Nanobody changes against a DUF1801 domain-containing protein from Alphaproteobacteria

Target: MSDLKTQENDGDVLAYLESVPKRLDDSRVLLSLMERVSGCPPKMWGDSIVGFGAYEYTNTTGKPARWMLTGFAPRKAQMSIYVMNGFSRYKEQLERLGKHKHSVSCLYVTRLANIDLGVLEEILTDSLAQMRETYGAP

Starting nanobody, numbered sequentially along the chain like the target: EVKLVESGGGLVQPGGSLRLSCAASGSISNFLIMGWYRQTPGKQRDLVADINIKGTPFYGDSVKGRFTISRDNTKNTVYLQMNSLKPEDTAVYYCYGAVNPEAEYWGQGTQVTVSS

Predicted structure:
Amino acid sequence: MSDLKTQENDGDVLAYLESVPKRLDDSRVLLSLMERVSGCPPKMWGDSIVGFGAYEYTNTTGKPARWMLTGFAPRKAQMSIYVMNGFSRYKEQLERLGKHKHSVSCLYVTRLANIDLGVLEEILTDSLAQMRETYGAP
Amino acid sequence: EVKLVESGGGLVQPGGSLRLSCAASGSISNFLIMGWYRQTPGKQRDLVADINIKGTPFYGDSVKGRFTISRDNTKNTVYLQMNSLKPEDTAVYYCYGAVNPEAEYWGQGTQVTVSS
């Protein structure tokens, strides 16, 4: 299996977000929130994901690889929010969050107005701490 | 591409035990998290337990103290030991794992039925 196709790059984050005007207001909220809670500047990952921080792991070919600590992607149908340690610890928070769906490591919301941003901040703050402890990431 | 296959489900009386296995078709050593969800009849899917890359487990309140998750990277397998089973543990149990959002994997599920 080859490594991930999505890589951190020097693309212009603000220009990208402005190119998705339907999601721009919510994207600006997440940009500010995630930069503050992570202490990391935003970076493009691939052509459509804004990531904050990075951790390293060994890929299936034995080589070092990187992925973001947290991030978001403005999608056609929803905002994707990356919670990299998964959601097992956040059952109570998810019950208070508002309207959402999630996969193993990704939270999906249609509009940030449909959720409690304070609860989202609780989840992201704990997730970043857990990821940094697990991977030794700055 | 990794495939996850569950085994070990079945019918058991209340108070009994079962051990579920989740065998991966490839290496799990870089999986950030692996674990078990269950689908209880008439309810939303419920997180049972998971275990991170360092082997630190997390348990749902309803199973804490009764279930034990473990991870064996040399056998590419995750185990769920289920003791003191109750009728409310009846569900389809799904194994899952993730390296990141672009690489998430789910098993087909195994039925656990706790009934006299």

All structures and binding outcomes here are computed predictions, and none comes from an assay.

1. The first step combined N30D and L32N in CDR1 with A98F and E102Y in CDR3. Asn30 had grazed target residues 57–60, Leu32 had rested against target Met84, Met131 and Tyr135, Ala98 had touched target Val104, and Glu102 had hydrogen-bonded to target Thr6 beside Trp67. Predicted binding after these changes was stronger, and the variant became the incumbent. In a shifted pose, Asp30 hydrogen-bonded to target Thr58 and Asn32 to the target's Met84 backbone, while Tyr102 lay against target Trp67. Phe98 covered target Met84, Val104 and Ser105, plausibly burying more nonpolar surface than alanine could, though its share of the gain was not isolated.

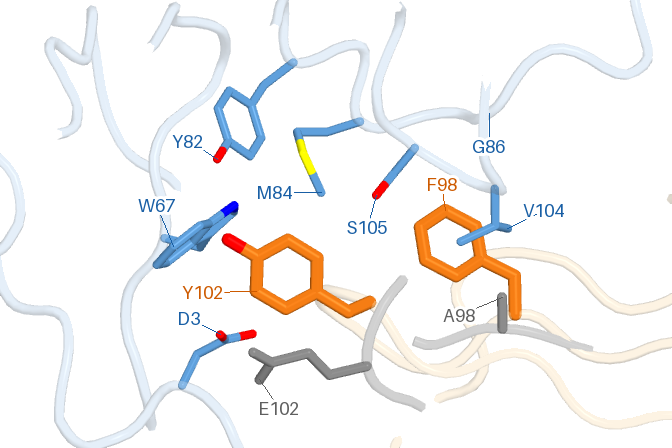
E102Y and A98F near target Trp67, Tyr82, Met84 and Val104, with the old binder laid onto the new pose, old side chains gray, new ones orange and target residues blue. Dashes in these pictures mark polar contacts in a single prediction; some don't hold up in repeat predictions, and the text doesn't count them.

2. Next came S27N, N32R and K54I. Ser27 had brushed target Thr60, Asn32 had contacted target Met84 and Tyr135, and Lys54 in CDR2 had leaned on target Thr134. Introduced together, these changes were a large setback for predicted binding. Asn27 found no lasting partner, Arg32 reached target Ser105, and Ile54 met target Thr134 and Tyr135. The binder moved and its Phe98 left target Met84, perhaps displaced by the long arginine, which now lay against that methionine.

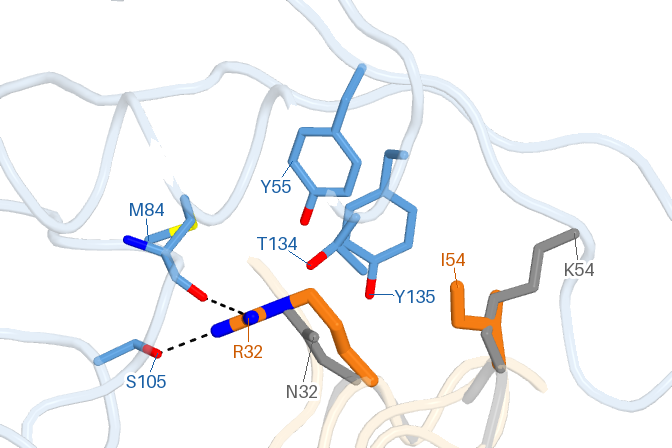
N32R and K54I with target Met84, Ser105, Thr134 and Tyr135, the old binder laid onto the new pose.

3. This step tried D30M, F58G and Y102L. Asp30 had hydrogen-bonded to target Thr58, Phe58 in CDR2 had lain against target Arg89, and Tyr102 against target Trp67. The variant showed much poorer predicted binding. The pose changed, with Met30 touching target Thr60, Leu102 meeting target Trp67 and Tyr82, and Gly58 scarcely reaching the target. Losing both the aspartate's hydrogen bonds and the ring against the arginine probably outweighed anything leucine added.

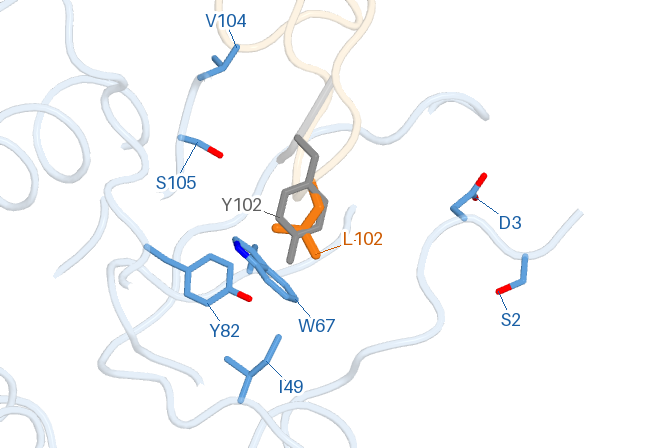
Y102L near target Ile49, Trp67 and Tyr82.

4. S27H, I28H and D30H in CDR1 were combined with E104V in CDR3. Ser27 had skimmed target Thr60, Ile28 had touched target Thr61 and Gly62, Asp30 had bonded to target Thr58, and Glu104 had rested on target Val104. With this set, the binder ended up binding far worse in the prediction. The new valine kept the glutamate's contact, but none of the histidines engaged firmly, and binder Phe98 lost target Met84 and Ser105. The rings seemed a poor fit for this threonine-rich stretch of the target.

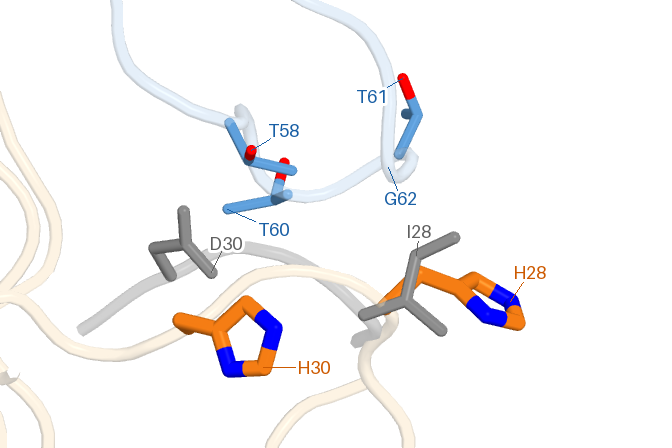
I28H and D30H beside target Thr58, Thr60, Thr61 and Gly62.

5. The changes here were S29F, N52D, Y96I and E104S. Ser29 had sat against target Asn59 and Thr60, Asn52 had hydrogen-bonded to target Thr134, Tyr96 had lacked a stable partner, and Glu104 had touched target Val104. Our model estimated that the combination greatly diminished binding. It could not place the binder reliably, so there were no new contacts to interpret. Crowding by the ring at position 29 was one possible cause.

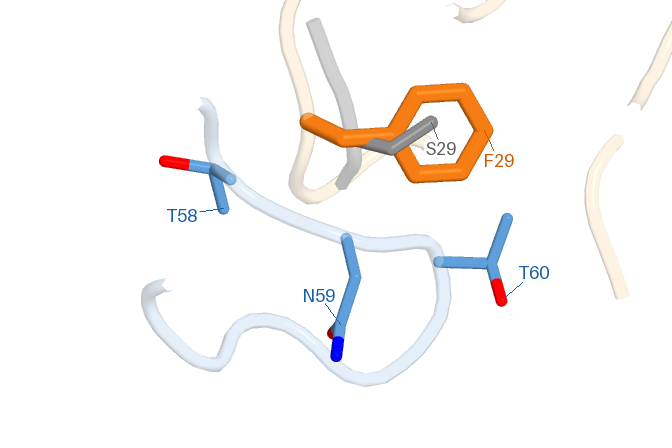
S29F with target Thr58, Asn59 and Thr60.

6. N100V was tried alone. Asn100, in CDR3, had hydrogen-bonded to target Tyr55 and Tyr135 and lain against target Tyr55 and Tyr57. With valine in place, predicted binding rose, and this became the incumbent. The binder resettled with Val100 against target Leu4 and Trp67, and its Ser29 gained backbone hydrogen bonds to target Thr60. A compact hydrocarbon side chain probably suited these nonpolar neighbours, and it avoided the cost of stripping water from an amide.

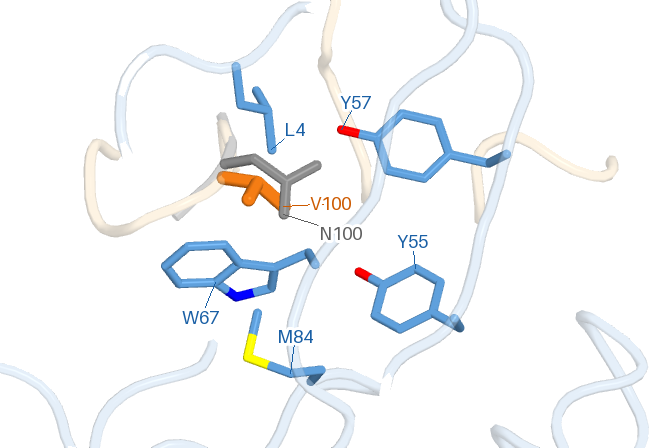
N100V among target Leu4, Tyr55, Tyr57 and Trp67, the old binder laid onto the new pose.

7. This step brought S29W, N52I and K54P. Ser29 had held target Thr60 through backbone hydrogen bonds, Asn52 had only skirted target Thr134 and Tyr135, and Lys54 had rested on both. Binding after these changes was predicted to be much weaker. Ile52 reached target Asn85, Arg89, Gln130 and Tyr135, and Pro54 kept that tyrosine, but Trp29 made only glancing contact with target Thr60. The added CDR2 packing apparently could not offset the loosened CDR1, and proline may also have strained its loop.

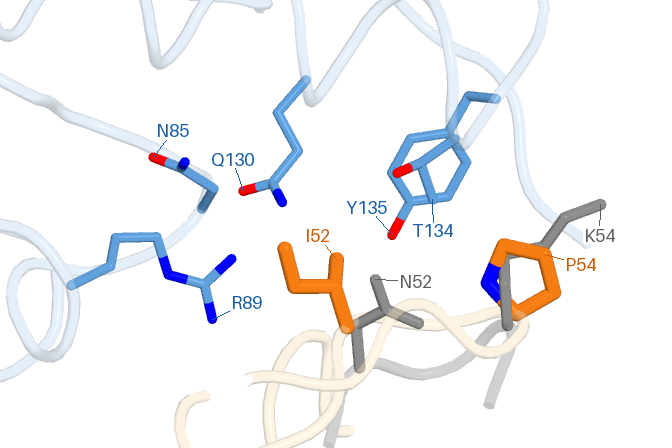
N52I and K54P near target Asn85, Arg89, Thr134 and Tyr135.

8. D30Y, I53M and T56Q followed. Asp30 had touched target Leu4 and hydrogen-bonded to target Tyr57, Ile53 had nestled against target Tyr57, Asn59 and Tyr135, and Thr56 had grazed target Thr134. In this binder, the trio was a major setback for computed binding. Tyr30 met target Thr58 and Gly62, Met53 met target Thr58 and Tyr135, and Gln56 bonded to target Thr134. Neither position 30 nor 53 still held target Tyr57, and binder Ser29 lost part of its grip, suggesting that the larger residues disturbed the fit along that strand.

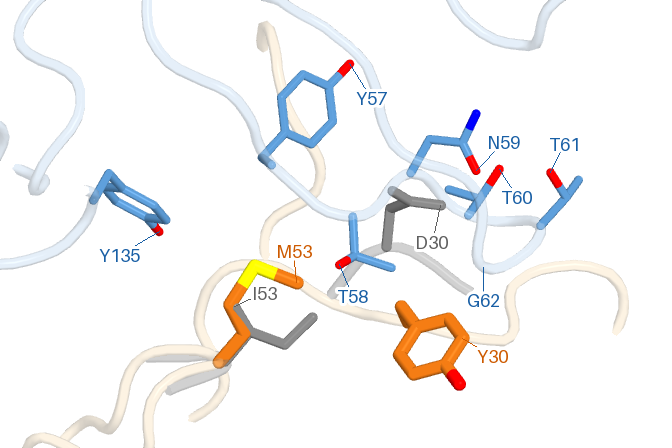
D30Y and I53M with target Tyr57, Thr58, Gly62 and Tyr135, the old binder laid onto the new pose.

9. K54N was tested by itself, replacing the lysine that lay against the target's helical Thr134 and Tyr135. The variant showed essentially unchanged predicted binding and was not carried forward. Asn54 kept target Tyr135 and hydrogen-bonded to the target's Thr134 backbone, while binder Asn52 and Thr56 also gained bonds to that threonine. These may have done little more than replace bonds to water.

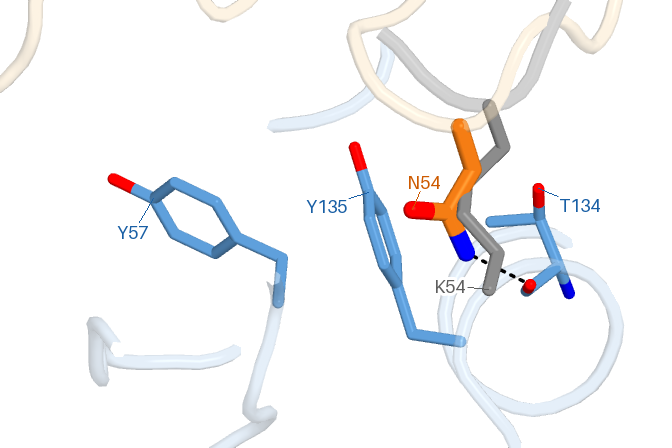
K54N beside target Tyr57, Thr134 and Tyr135.

10. K54N returned with I28T and G55R. Lys54 had contacted target Thr134 and Tyr135, Ile28 had brushed target Thr60, and Gly55 had made no consistent contact. As for this combination, the binder ended up with better predicted binding and became the incumbent. Asn54 again bonded to the target's Thr134 backbone, and binder Asp30 took over from Ser29 in hydrogen bonding to target Thr60. Since K54N alone had been neutral, the gain seemed to need at least one of its companions. Neither Thr28 nor Arg55 held the target, so their effect may have been indirect, through loop shape or charge.

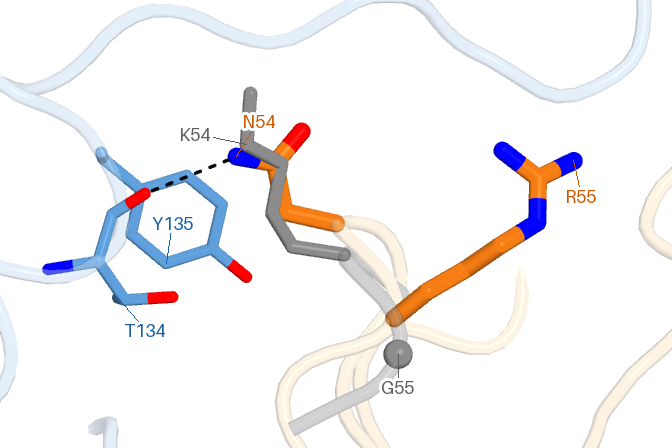
K54N and G55R near target Thr134 and Tyr135.

11. V100Y changed only the valine that sat against target Leu4 and Trp67. Our model estimated that it diminished binding. Tyr100 hydrogen-bonded to target Tyr55 and touched target Trp67 and Met84 but gave up Leu4, while binder Asn52 and Thr56 lost their bonds to target Thr134. Both asparagine and tyrosine had now bonded to target Tyr55 and fared worse than valine, suggesting that an aliphatic fit mattered more here than that bond.

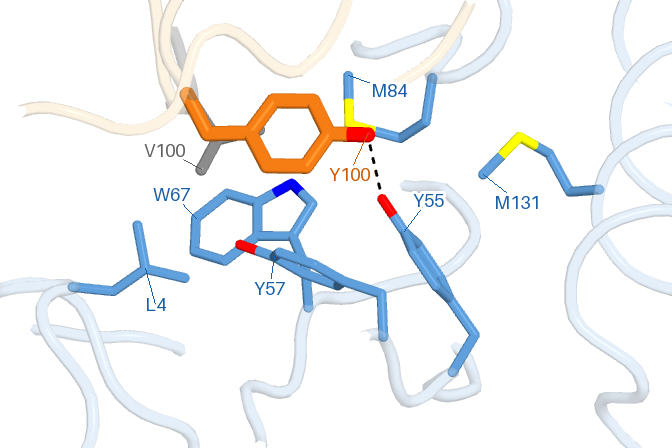
V100Y among target Leu4, Tyr55, Trp67 and Met84.

12. This step combined N54R, F58N and P101T. Asn54 had bonded to the target's Thr134 backbone, Phe58 had covered target Arg89, and Pro101 in CDR3 had fitted against target Ile49 and Trp67. With these in place, predicted binding fell sharply. The binder shifted, and although Asn58 stayed by target Arg89 and bonded to target Ser88, Arg54 and Thr101 were left with only marginal contacts. Losing proline's rigid, nonpolar ring and the CDR2 bonds to target Thr134 could both have contributed.

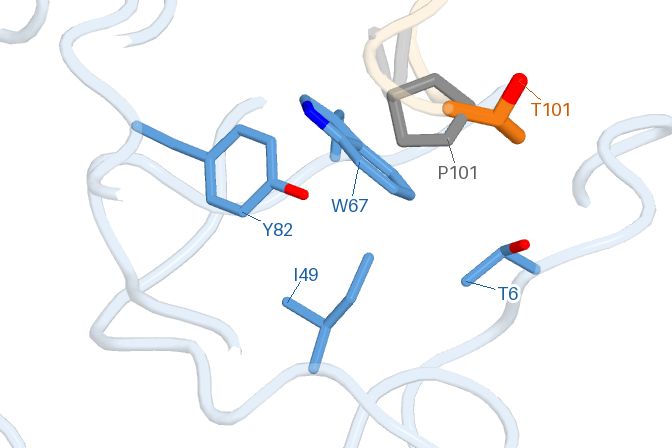
P101T near target Ile49, Trp67 and Tyr82.

13. N32I, F58W, F98H and P101F were made together. Asn32 had hydrogen-bonded to target Tyr57, and Phe58 had touched target Arg89. Phe98 had spanned target Met84 and residues 104–106, and Pro101 had met target Ile49 and Trp67. Modelled binding afterwards was far weaker, and no dependable arrangement of the complex emerged. With so many contacting residues altered in size or polarity, the loss could not be traced to any one of them.

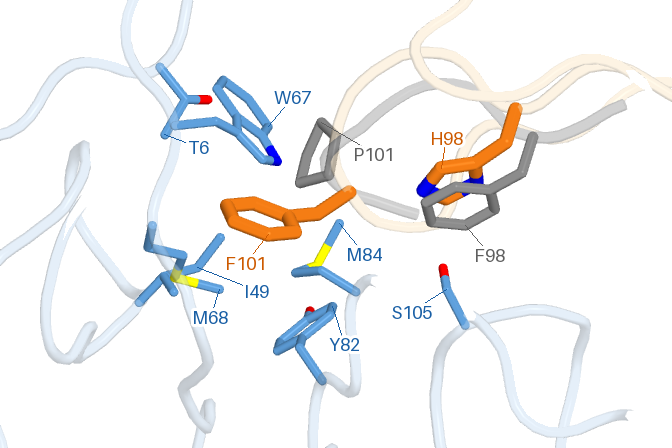
P101F and F98H with target Ile49, Trp67, Tyr82 and Met84.

14. D50G removed the CDR2 side chain that had hydrogen-bonded to target Ser88 and formed a salt bridge with target Arg89. Introduced alone, it was a large setback for predicted binding. Gly50 had no stable contact, and binder Asn52 and Thr56 also let go of target Thr134. The carboxylate probably anchored CDR2 by complementing both the serine's hydroxyl and the arginine's positive charge.

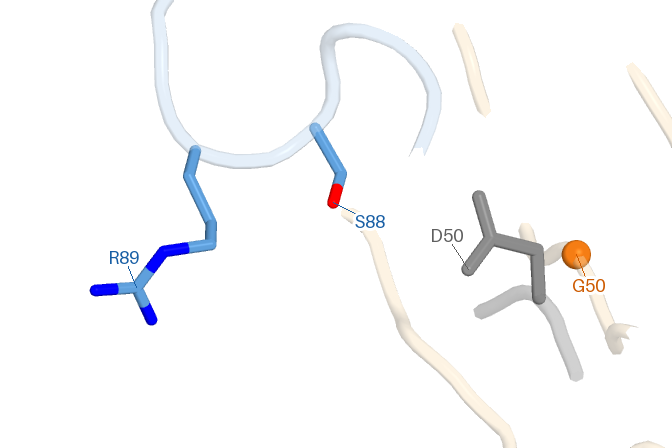
D50G beside target Ser88 and Arg89.

15. Next were N32L, I53V and F58L. Asn32 had bonded to target Tyr57, Ile53 had lain against target Tyr57 and Tyr135, and Phe58 against target Arg89. The variant showed far poorer computed binding, with no trustworthy placement on the target. It had given up an amide, shortened a branched side chain and removed a ring, but which mattered remained unclear. Leu32 had been compatible with the starting interface, so any penalty from it presumably depended on its surroundings.

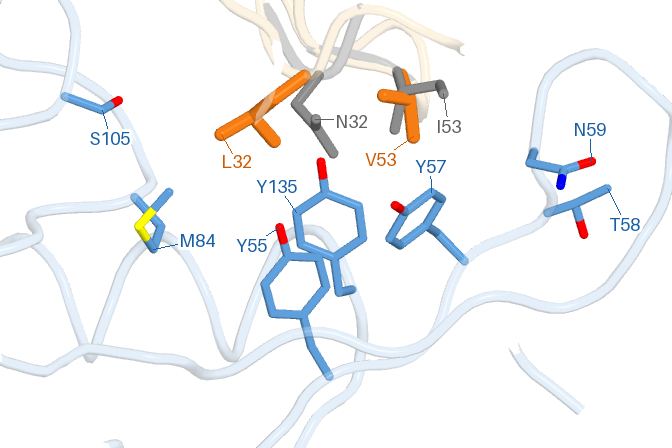
N32L and I53V near target Tyr55, Tyr57, Met84 and Tyr135, the variant laid onto the earlier design's pose.

16. This step tried T56V, F58H, V100L and Y102F. Thr56 had bonded to target Thr134, Phe58 had touched target Arg89, Val100 had met target Leu4 and Trp67, and Tyr102 had skimmed target Tyr82 and Cys106. The binder ended up binding about as well as before in the model, and the incumbent stayed. Val56, His58 and Leu100 kept the same neighbours, with the leucine adding target Tyr57, while Phe102 made no lasting contact. Binder Ser29 replaced Asp30 at target Thr60. Keeping a ring at 58 and an aliphatic residue at 100 probably helped preserve the fit.

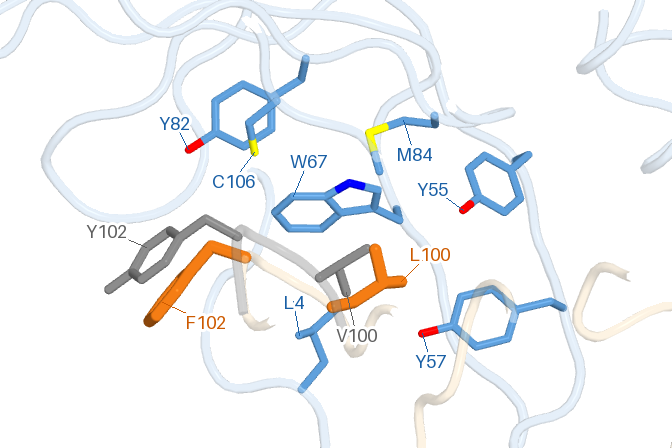
V100L and Y102F with target Leu4, Tyr57, Trp67 and Tyr82.

17. N32K replaced only the asparagine that had hydrogen-bonded to target Tyr57. Our model estimated that it greatly diminished binding. Lys32 bonded to target Asn85 and lay along target Met131 and Tyr135, while the binder moved and its Asp30 lost target Asn59 and Thr60. As with arginine earlier, a long, positive side chain seemed ill suited to this partly nonpolar site, even when it found a hydrogen bond.

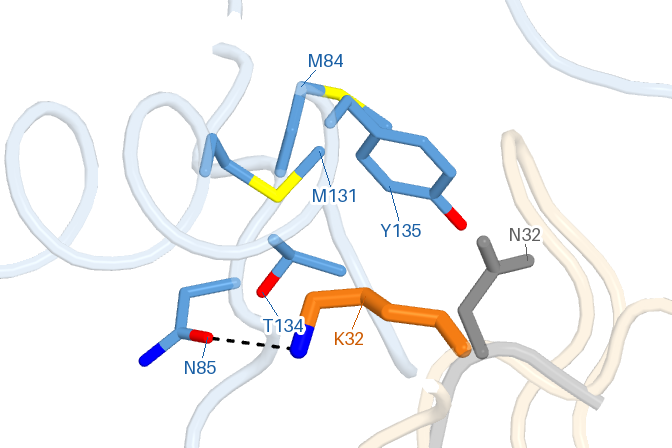
N32K among target Met84, Asn85, Met131 and Tyr135, the old binder laid onto the new pose.

The best design was the one from step 10, carrying I28T, N30D, L32N, K54N, G55R, A98F, N100V and E102Y. Its interface was modelled with confidence, and its predicted binding was far better than that of the starting nanobody.

Final nanobody: EVKLVESGGGLVQPGGSLRLSCAASGSTSDFNIMGWYRQTPGKQRDLVADININRTPFYGDSVKGRFTISRDNTKNTVYLQMNSLKPEDTAVYYCYGFVVPYAEYWGQGTQVTVSS

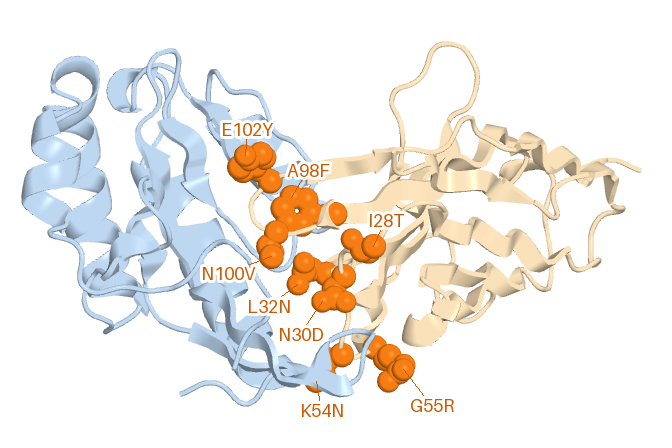
The whole final complex, with the target pale blue, the binder pale orange and side chains that differ from the start as orange spheres.

The predictions favored a nonpolar CDR3 contact surface supported by short polar side chains in CDR1 and CDR2. Single changes gave the clearest evidence, pointing to Asp50 against target Ser88 and Arg89, a modest aliphatic residue at 100 against target Leu4 and Trp67, and asparagine over lysine at 32, near target Tyr57.

Support for the rest came mainly from combined changes and the final contacts. In CDR3, the predictions favored Phe98 over target Met84 and Val104, and Pro101 against target Ile49 and Trp67. Elsewhere they favored small residues at 29 and 30 beside target Thr60, Ile53 against target Tyr57 and Tyr135, short polar residues at 52 and 54 facing target Thr134, and a phenylalanine or histidine ring at 58 against target Arg89. Framework Asp46 and Leu47, never varied, met target Lys91 and Ser88, respectively.

The changes to avoid, by these predictions, were removing the acid at 50, placing long basic residues at 32, using asparagine or tyrosine at 100 and, less certainly, adding bulk at 29 or 30.